The target is holo-[acyl-carrier-protein] synthase from Bacteroidota, the enzyme that attaches a phosphopantetheine arm to acyl carrier protein.

Target sequence: MILGIGTDLVETARLARRLDDRQFLETVFTSAEIKYCLSKGHPEQHLAARFAAKEAYMKALGTGWSKHADFKEIEVQNSPEGGPLIVLSGATKRYFDKSELKDIFVSLSHTSQHAVAYIIITK

Starting nanobody: EVQLVESGGGVVQPGGSLRLSCAASGFNFSLYIMYWYRQAAGIERELIAAIGFLDSTEYVDSVKGRFTISRDNSENTMYLQMNSLRAEDTGLYYCARLSRPGYFSGNPEAMASWGQGTLVTVSS

This is the structural model for those sequences.
């Protein structure tokens, strides 16, 4: 059963302007995400997609003061098959588990100018 | 020392507008999700709006379409533009932040720092 759906659209230029802001990157992204994205020819596109995924996750949880999430605890990884998947950690994972939620599905896409993420959370 | 200072409150007629400011100091403002709360007499503080990284915004339903949250990281200042004010908008308005960057929680008990508040009175 679907709890919620979230989507977010991010201009890649907004991440491009933050590529040298290490505090921002380390606040929002895991070390693994940073390493992966910076290894790409257009890191701003990959960072924007991951940022969009974290925002879409927040939207899929719904609104209000009861939800909890830390951006670094919402990690976008690549599955063995090469597609994206969401791995939660820390207090963000504990909130997800306490809420008796089941699965997180993610889809990412980007162009040179925009990145988009779709998140479905099931219960 | 973390400081949050609200300003811009006052007395307005129903349907009027106010713009609140929250001046921040003592921390890296741009790394924090920032929050506006309000407190009417005799009730708990309630979340009004939040603004995150890259200026993503959230609002409670009662203020959507009437209030606009914004931030200027170069001035370490957050704003709340309040339009179409109603009597039920009367109260103390607070800005707040959590104890650490990169974290979202709408629970007022999770907030680590609060301003002193600015009073908004909508009188009929």

Numbering runs sequentially along each chain and follows no antibody scheme. At the target's site, helices present the hydrophobic Phe24, Val28, Phe51, Met58 and Phe71, along with the charged Arg14, Arg18 and Glu55. A loop from Thr63 to Asp70 offers the large ring of Trp65 and backbone groups available for hydrogen bonding.

All structures and effects on binding here come from computation rather than experiment. Each variant is made from and compared with the reference, the best design so far, which is initially the starting nanobody. Changes are always to the binder.

The first variant changes Glu58 to Leu in CDR2 and Ser99 to Lys in CDR3. By the model, it is about as likely to bind, so the reference stays. Leucine gives up the glutamate's salt bridge to target Lys67, and neither residue at 99 makes a lasting contact. The bridge appears dispensable.

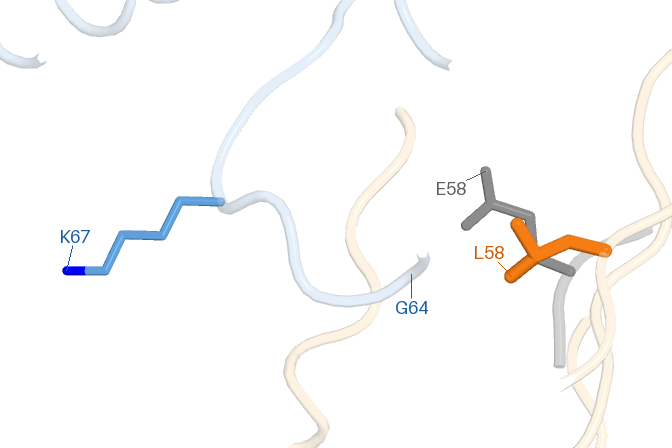
Glu58 to Leu, with the old side chain gray, the new one orange, and target Gly64 and Lys67 blue. Throughout, dashed lines are the polar contacts of just the one model drawn; only those that persist from model to model count as bonds in the text.

Changing Pro101 to Met and Tyr103 to Phe, both in CDR3, makes predicted binding less likely. Proline rests against target Thr27, which methionine only grazes. Phenylalanine still lies against target His68 but lacks the hydroxyl, and the hydrogen bond to that residue disappears. Either loss could matter, as could the loss of proline's rigidity.

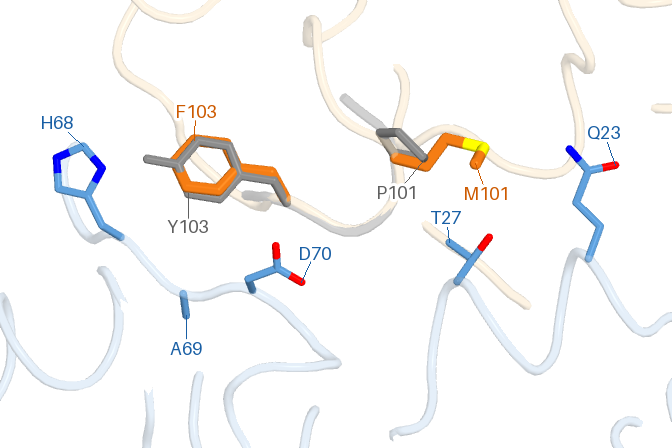
Pro101 to Met and Tyr103 to Phe, with target Thr27, His68 and Ala69.

With Asn28 to His in CDR1 and Gly106 to Asn in CDR3, the modelled chance of binding is essentially unchanged, and neither change is kept. Histidine preserves the hydrogen bond to target Gln23. Position 106 trades a backbone hydrogen bond with target Trp65 for contact with Lys67, an exchange that seems tolerable here.

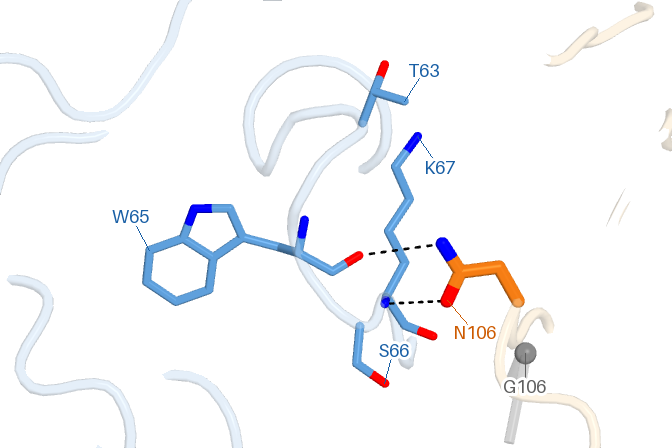
Gly106 to Asn beside target Trp65, Ser66 and Lys67.

A variant carrying Glu58 to Asp and Arg100 to Pro is less likely to bind, by the model. The shorter aspartate touches target Trp65 instead of pairing with Lys67. Proline removes CDR3's salt bridge to target Asp70, and nearby binder Gly102 loses its backbone hydrogen bond with target Phe71. Since the Lys67 bridge was expendable earlier, the disturbance in CDR3 is the likelier cause.

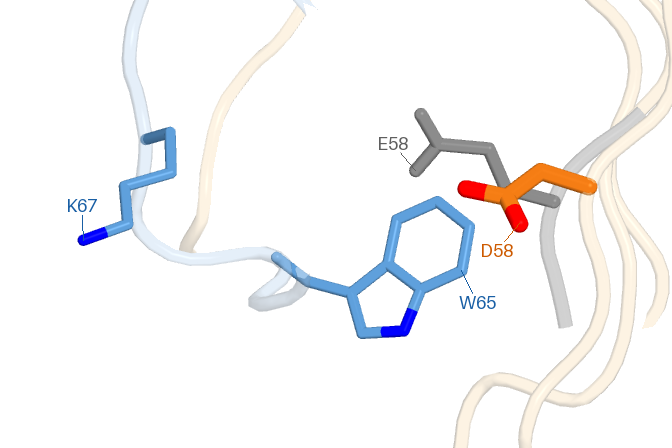
Glu58 to Asp, with target Trp65 and Lys67.

The next variant combines Ile33 to Arg in CDR1 with Arg100 to Gly, Tyr103 to Thr and Phe104 to Leu. The model finds it less likely to bind. Arg33 gains a salt bridge to target Glu55, but Gly100 forfeits the one to Asp70. Thr103 hydrogen-bonds to target Asp70 in place of His68, while Leu104 retains contact with target Met58 and the backbone of Ala69. New polar contacts apparently need not repay those given up.

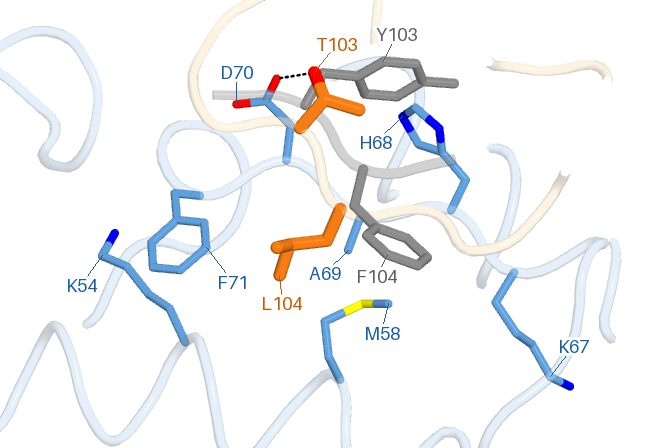
Phe104 to Leu and Tyr103 to Thr among target Met58, His68, Ala69, Asp70 and Phe71.

Leu54 to Glu together with Glu58 to Asp, both in CDR2, lowers the predicted likelihood of binding. Leucine lies against target Arg14, Phe24 and Phe51. Glutamate forms salt bridges with Arg14 and Arg18 but leaves both aromatic rings, and binder Asp58 loses the bridge to target Lys67. Nonpolar contact at 54 may be worth more than charge pairing, which must compete with water.

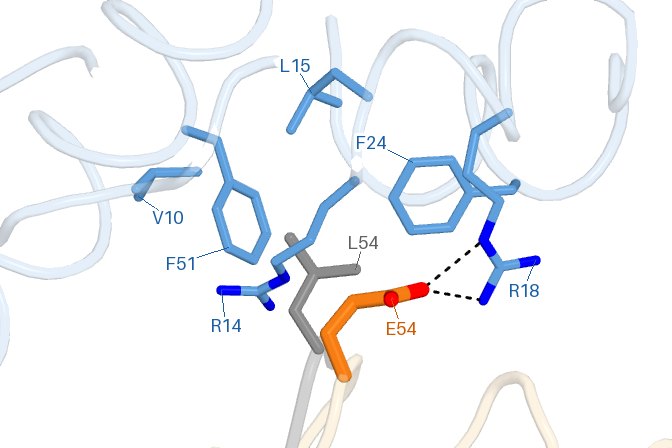
Leu54 to Glu, with target Arg14, Arg18, Phe24 and Phe51.

When Phe53 to Ile, Leu54 to Lys, Ser105 to Ala and Gly106 to Arg are combined, the design is far less likely to bind, by the model. It cannot be placed reliably on the target, so its contacts are unknown. In the reference, Phe53 nestles among target Phe24, Thr27, Val28, Phe51 and Phe71. Altering it while putting lysine near target Arg14 may disrupt that patch, though no single change can be blamed.

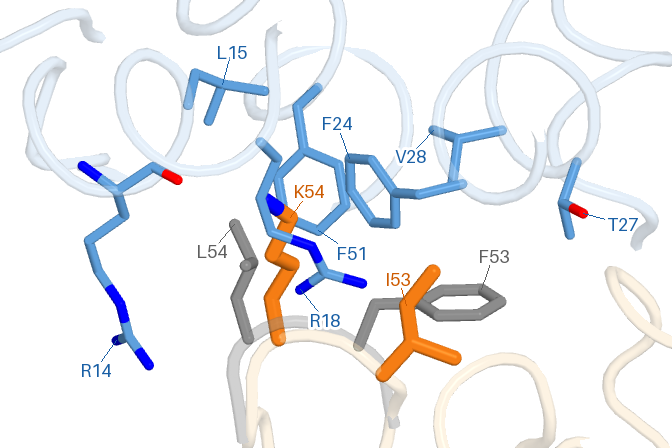
Phe53 to Ile and Leu54 to Lys, overlaid on the reference pose, with target Arg14, Phe24, Val28 and Phe51.

Changing Asn28 to Thr and Phe104 to Asn leaves predicted binding about as likely as before, and the reference stands. Threonine drops the hydrogen bond to target Gln23. Asn104 loses contact with target Lys67 but still meets Met58 and bonds to the backbone of Ala69. The aromatic ring at 104 thus seems optional.

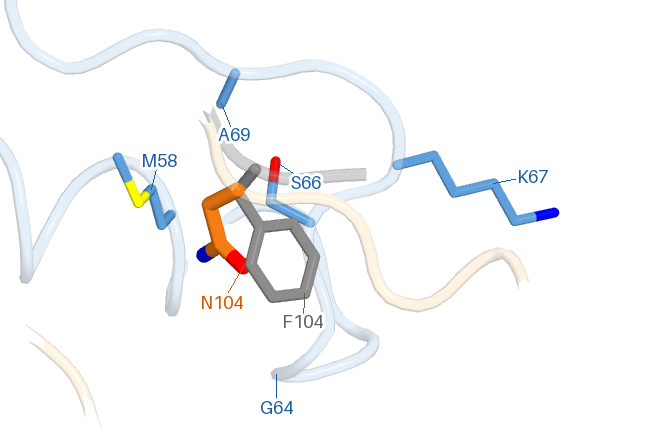
Phe104 to Asn near target Met58, Lys67 and Ala69.

The model rates a variant with Leu54 to Asp and Tyr103 to Ala as less likely to bind. Aspartate keeps the backbone hydrogen bond to target Arg14 and contact with Phe51, but leaves Phe24 and brings its negative charge close to target Glu55. Alanine touches target Asp70 and loses the bond to His68. Repulsion and reduced hydrophobic contact are both plausible costs.

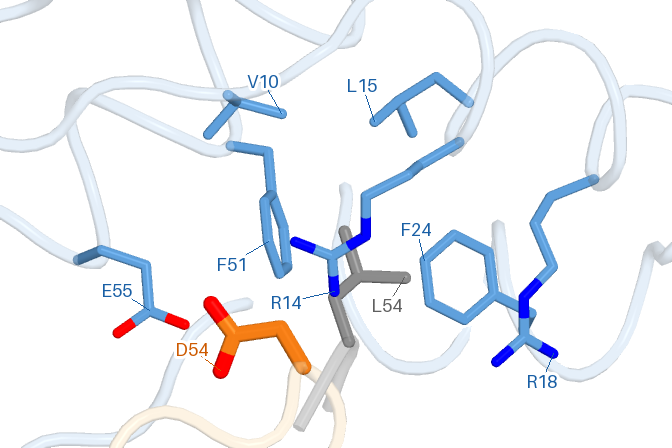
Leu54 to Asp, with target Arg14, Phe24, Phe51 and Glu55.

Asp55 to Gly in CDR2 and Ser105 to Lys in CDR3 give a design that is more likely to bind, by the model, and it becomes the reference. Position 55 only brushes target Arg14, before and after. Lysine skims the target loop without serine's hydrogen bond to His68, and binder Tyr103 now leans on that histidine instead of bonding to it. These contacts do not explain the gain.

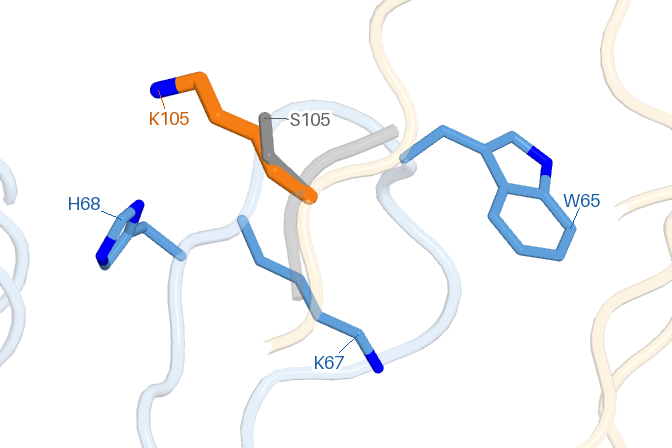
Ser105 to Lys beside target Trp65, Lys67 and His68.

From this reference, Phe104 to Ala and Lys105 to Gly make modelled binding less likely. Alanine holds on to target Met58 and the Ala69 backbone but cannot replace the ring's contacts with Trp65 and Lys67. Glycine, like lysine, makes only glancing contact. Binder Leu47, in the framework, also leaves target Trp65, so looser packing around this loop may be responsible.

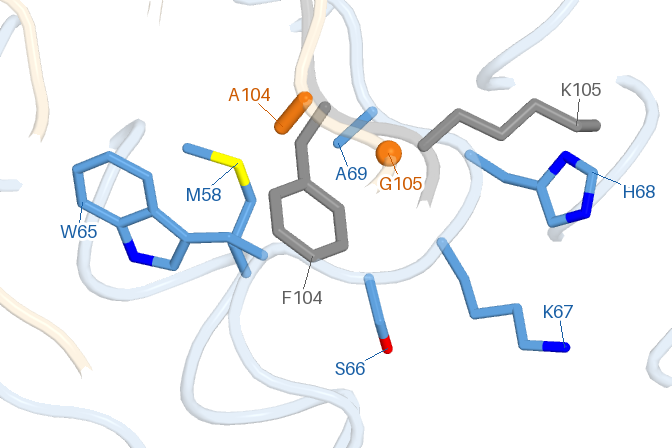
Phe104 to Ala and Lys105 to Gly, with target Met58, Trp65, Lys67 and Ala69.

Another variant changes Ser30 to Gly, Ala50 to Lys, Tyr59 to Phe and Asn107 to Ile, across all three CDRs. Binding is predicted to be far less likely. Position 107 loses contact with target Ser66, positions 50 and 59 lose their faint contact with Trp65, and position 30 stays marginal. Such modest losses hardly explain so large a drop, although a long, charged lysine may fit poorly in alanine's space.

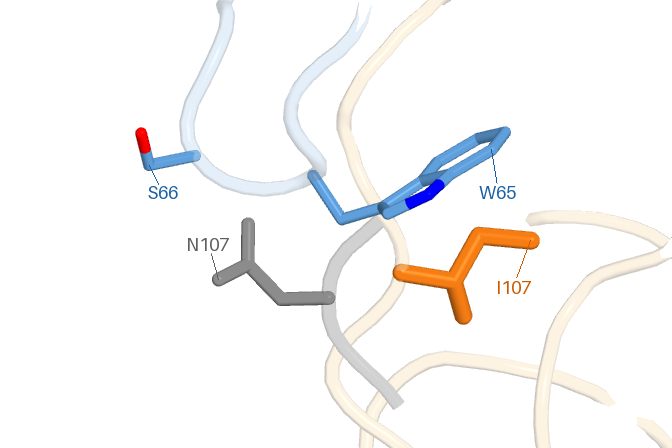
Asn107 to Ile near target Trp65 and Ser66.

With Phe53 to Leu, Tyr103 to Leu, Phe104 to Ala and Lys105 to Ser, the model finds binding more likely, and all four changes enter the reference. Leu53 keeps contact with target Phe51 and Phe71 and exchanges Val28 for Phe24. Leu103 and Ala104 touch the target loop less than the rings did, but Ser105 gains a backbone hydrogen bond with target Trp65. Binder Ile33 and Ala50 settle against target Phe71 and Trp65, respectively. Smaller side chains may together allow a closer fit.

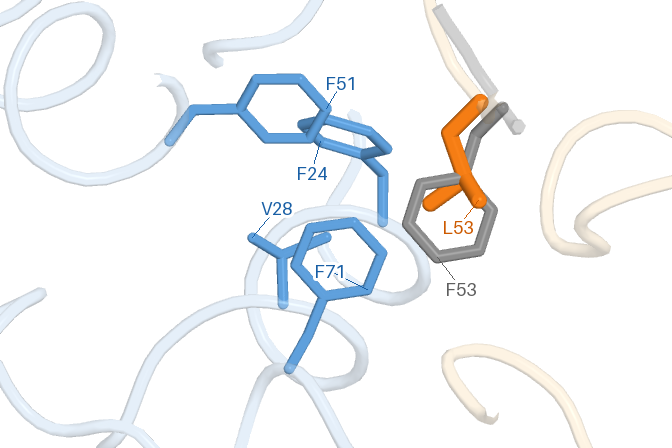
Phe53 to Leu among target Phe24, Val28, Phe51 and Phe71.

Changing Arg100 to Lys and Ser105 to Gly raises the predicted likelihood of binding, and both are carried forward. Lysine preserves the salt bridge to target Asp70, and glycine the backbone bond with Trp65. Although binder Leu53 leaves target Phe51, binder Ile33 now reaches target Met58, and binder Tyr35 hydrogen-bonds to the backbone of target Trp65, suggesting snugger seating. Ala104 and Gly105 fared poorly as a pair earlier, so their value seems to depend on the surrounding residues.

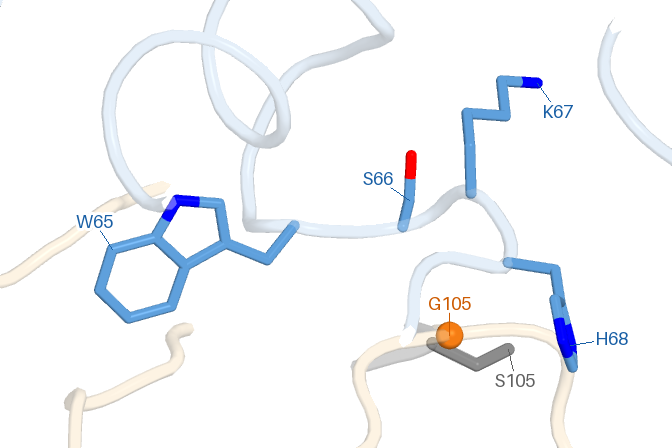
Ser105 to Gly, with target Trp65, Ser66, Lys67 and His68.

A variant with Gly52 to Arg and Leu54 to Glu in CDR2 is far less likely to bind, by the model. Arginine forms a salt bridge with target Glu55, and glutamate with Arg18. However, position 54 again leaves target Phe24, binder Ile33 separates from target Met58 and Trp65, and binder Tyr35 loses its hydrogen bond. Arginine's bulk in place of glycine may push these surfaces apart.

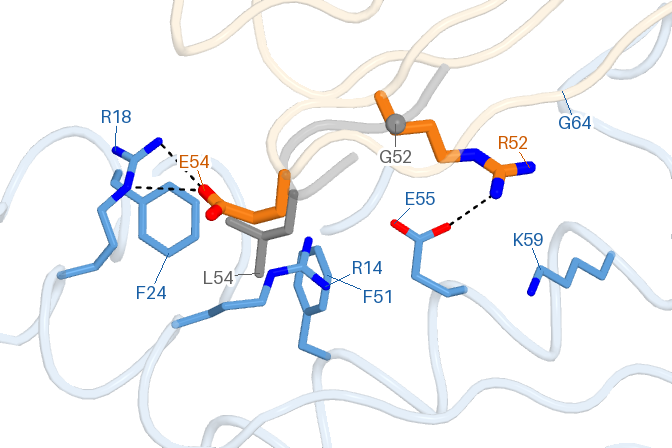
Gly52 to Arg and Leu54 to Glu, with target Arg18, Phe24, Phe51 and Glu55.

Leu103 to Ile and Gly105 to Arg make the design less likely to bind in the model. Isoleucine only skims target His68 and Asp70, where leucine sat firmly, and position 105 loses its backbone bond with target Trp65. Binder Ile33 and Tyr35 lose the same contacts as in the preceding variant, which suggests that their seating also depends on CDR3.

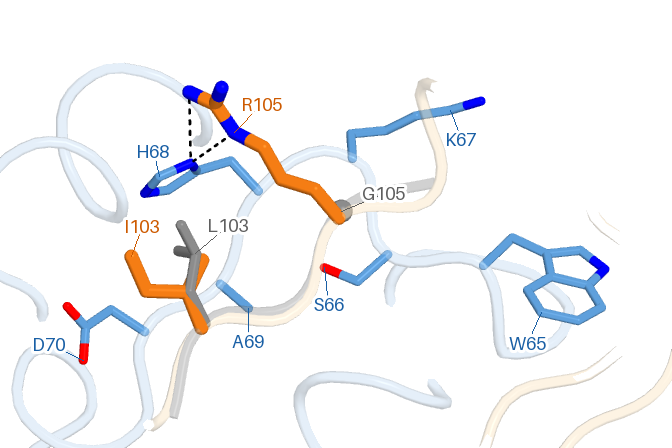
Leu103 to Ile and Gly105 to Arg along the target loop from Trp65 to Asp70.

Combining Ser30 to Pro, Leu31 to Phe, Leu53 to Met and Gly102 to Arg makes predicted binding far less likely. No dependable arrangement of the complex emerges. In the reference, both leucines touch target Phe24, and Gly102 bonds backbone to backbone with target Phe71. Such a close approach may leave no room for arginine, but the four effects cannot be separated.

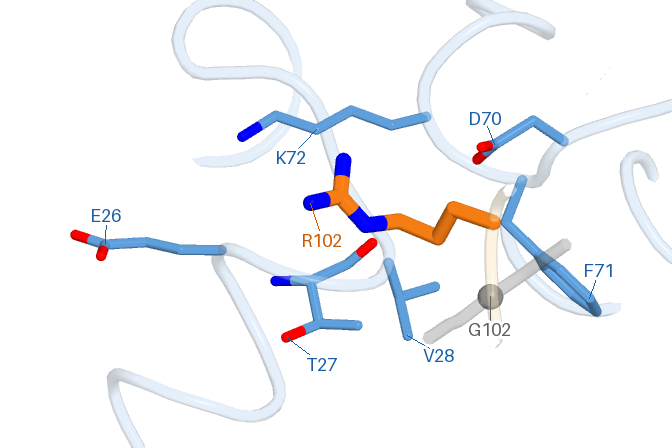
Gly102 to Arg, with target Thr27, Val28, Asp70 and Phe71.

After Leu31 to Asn and Gly106 to Val, the model judges binding less likely. Asparagine gains a hydrogen bond to target Arg18 and stays against Phe24, but leaves Gln23. Valine touches target Ser66 without glycine's backbone bond to it. Binder Ile33 also leaves target Met58 and binder Tyr35 loses its bond, so the cost may extend beyond the changed positions.

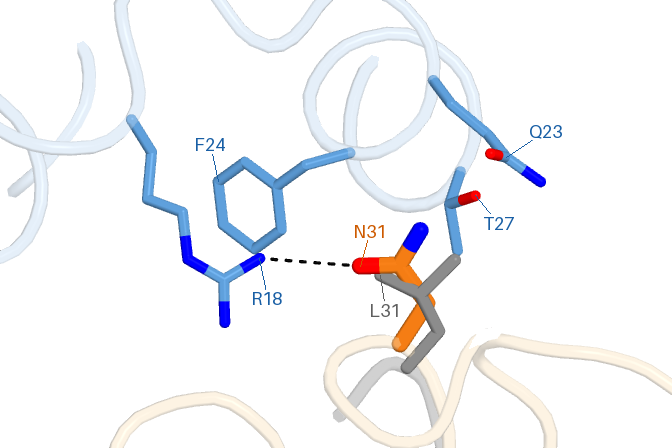
Leu31 to Asn near target Arg18, Gln23, Phe24 and Thr27.

The best design overall carries Phe53 to Leu, Asp55 to Gly, Arg100 to Lys, Tyr103 to Leu, Phe104 to Ala and Ser105 to Gly. By the model, it is far more likely to bind than the starting nanobody, and its interface is predicted with confidence.

Final sequence: EVQLVESGGGVVQPGGSLRLSCAASGFNFSLYIMYWYRQAAGIERELIAAIGLLGSTEYVDSVKGRFTISRDNSENTMYLQMNSLRAEDTGLYYCARLSKPGLAGGNPEAMASWGQGTLVTVSS

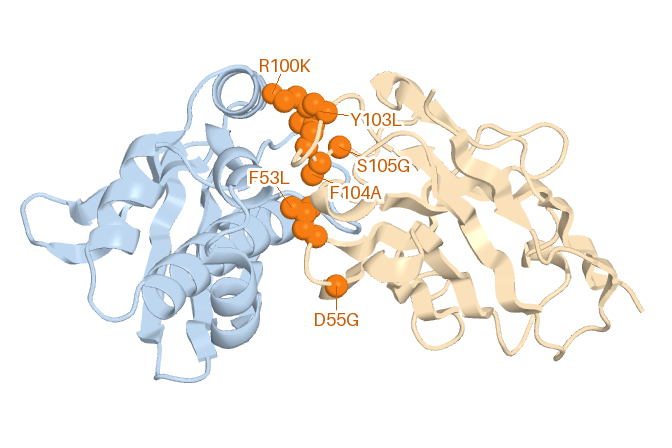
The final complex, with the target pale blue, the binder pale orange, and side chains that differ from the start as orange spheres.

Against this target, the predictions favor hydrophobic side chains facing the helices: binder Leu31, Leu53 and Leu54 on the patch formed by target Phe24, Phe51 and Phe71, and binder Ile33 against target Met58, Trp65 and Phe71. In CDR3 they favor a positive charge at 100 for target Asp70, leucine at 103, and small residues that pair backbone with backbone. Binder Gly102, Ala104, Gly105 and Gly106 bond in this way to target Phe71, Ala69, Trp65 and Ser66, respectively, supported by the hydrogen bond from binder Tyr35 to the target loop.

The predictions disfavor charge at binder position 54 and loss of the positive charge at 100. In the final setting they also disfavor bulky replacements for the glycines at 52, 102, 105 and 106. Because changes came in groups, these preferences are inferences, but added salt bridges repeatedly fail to improve predicted binding when they come at the expense of existing close contacts.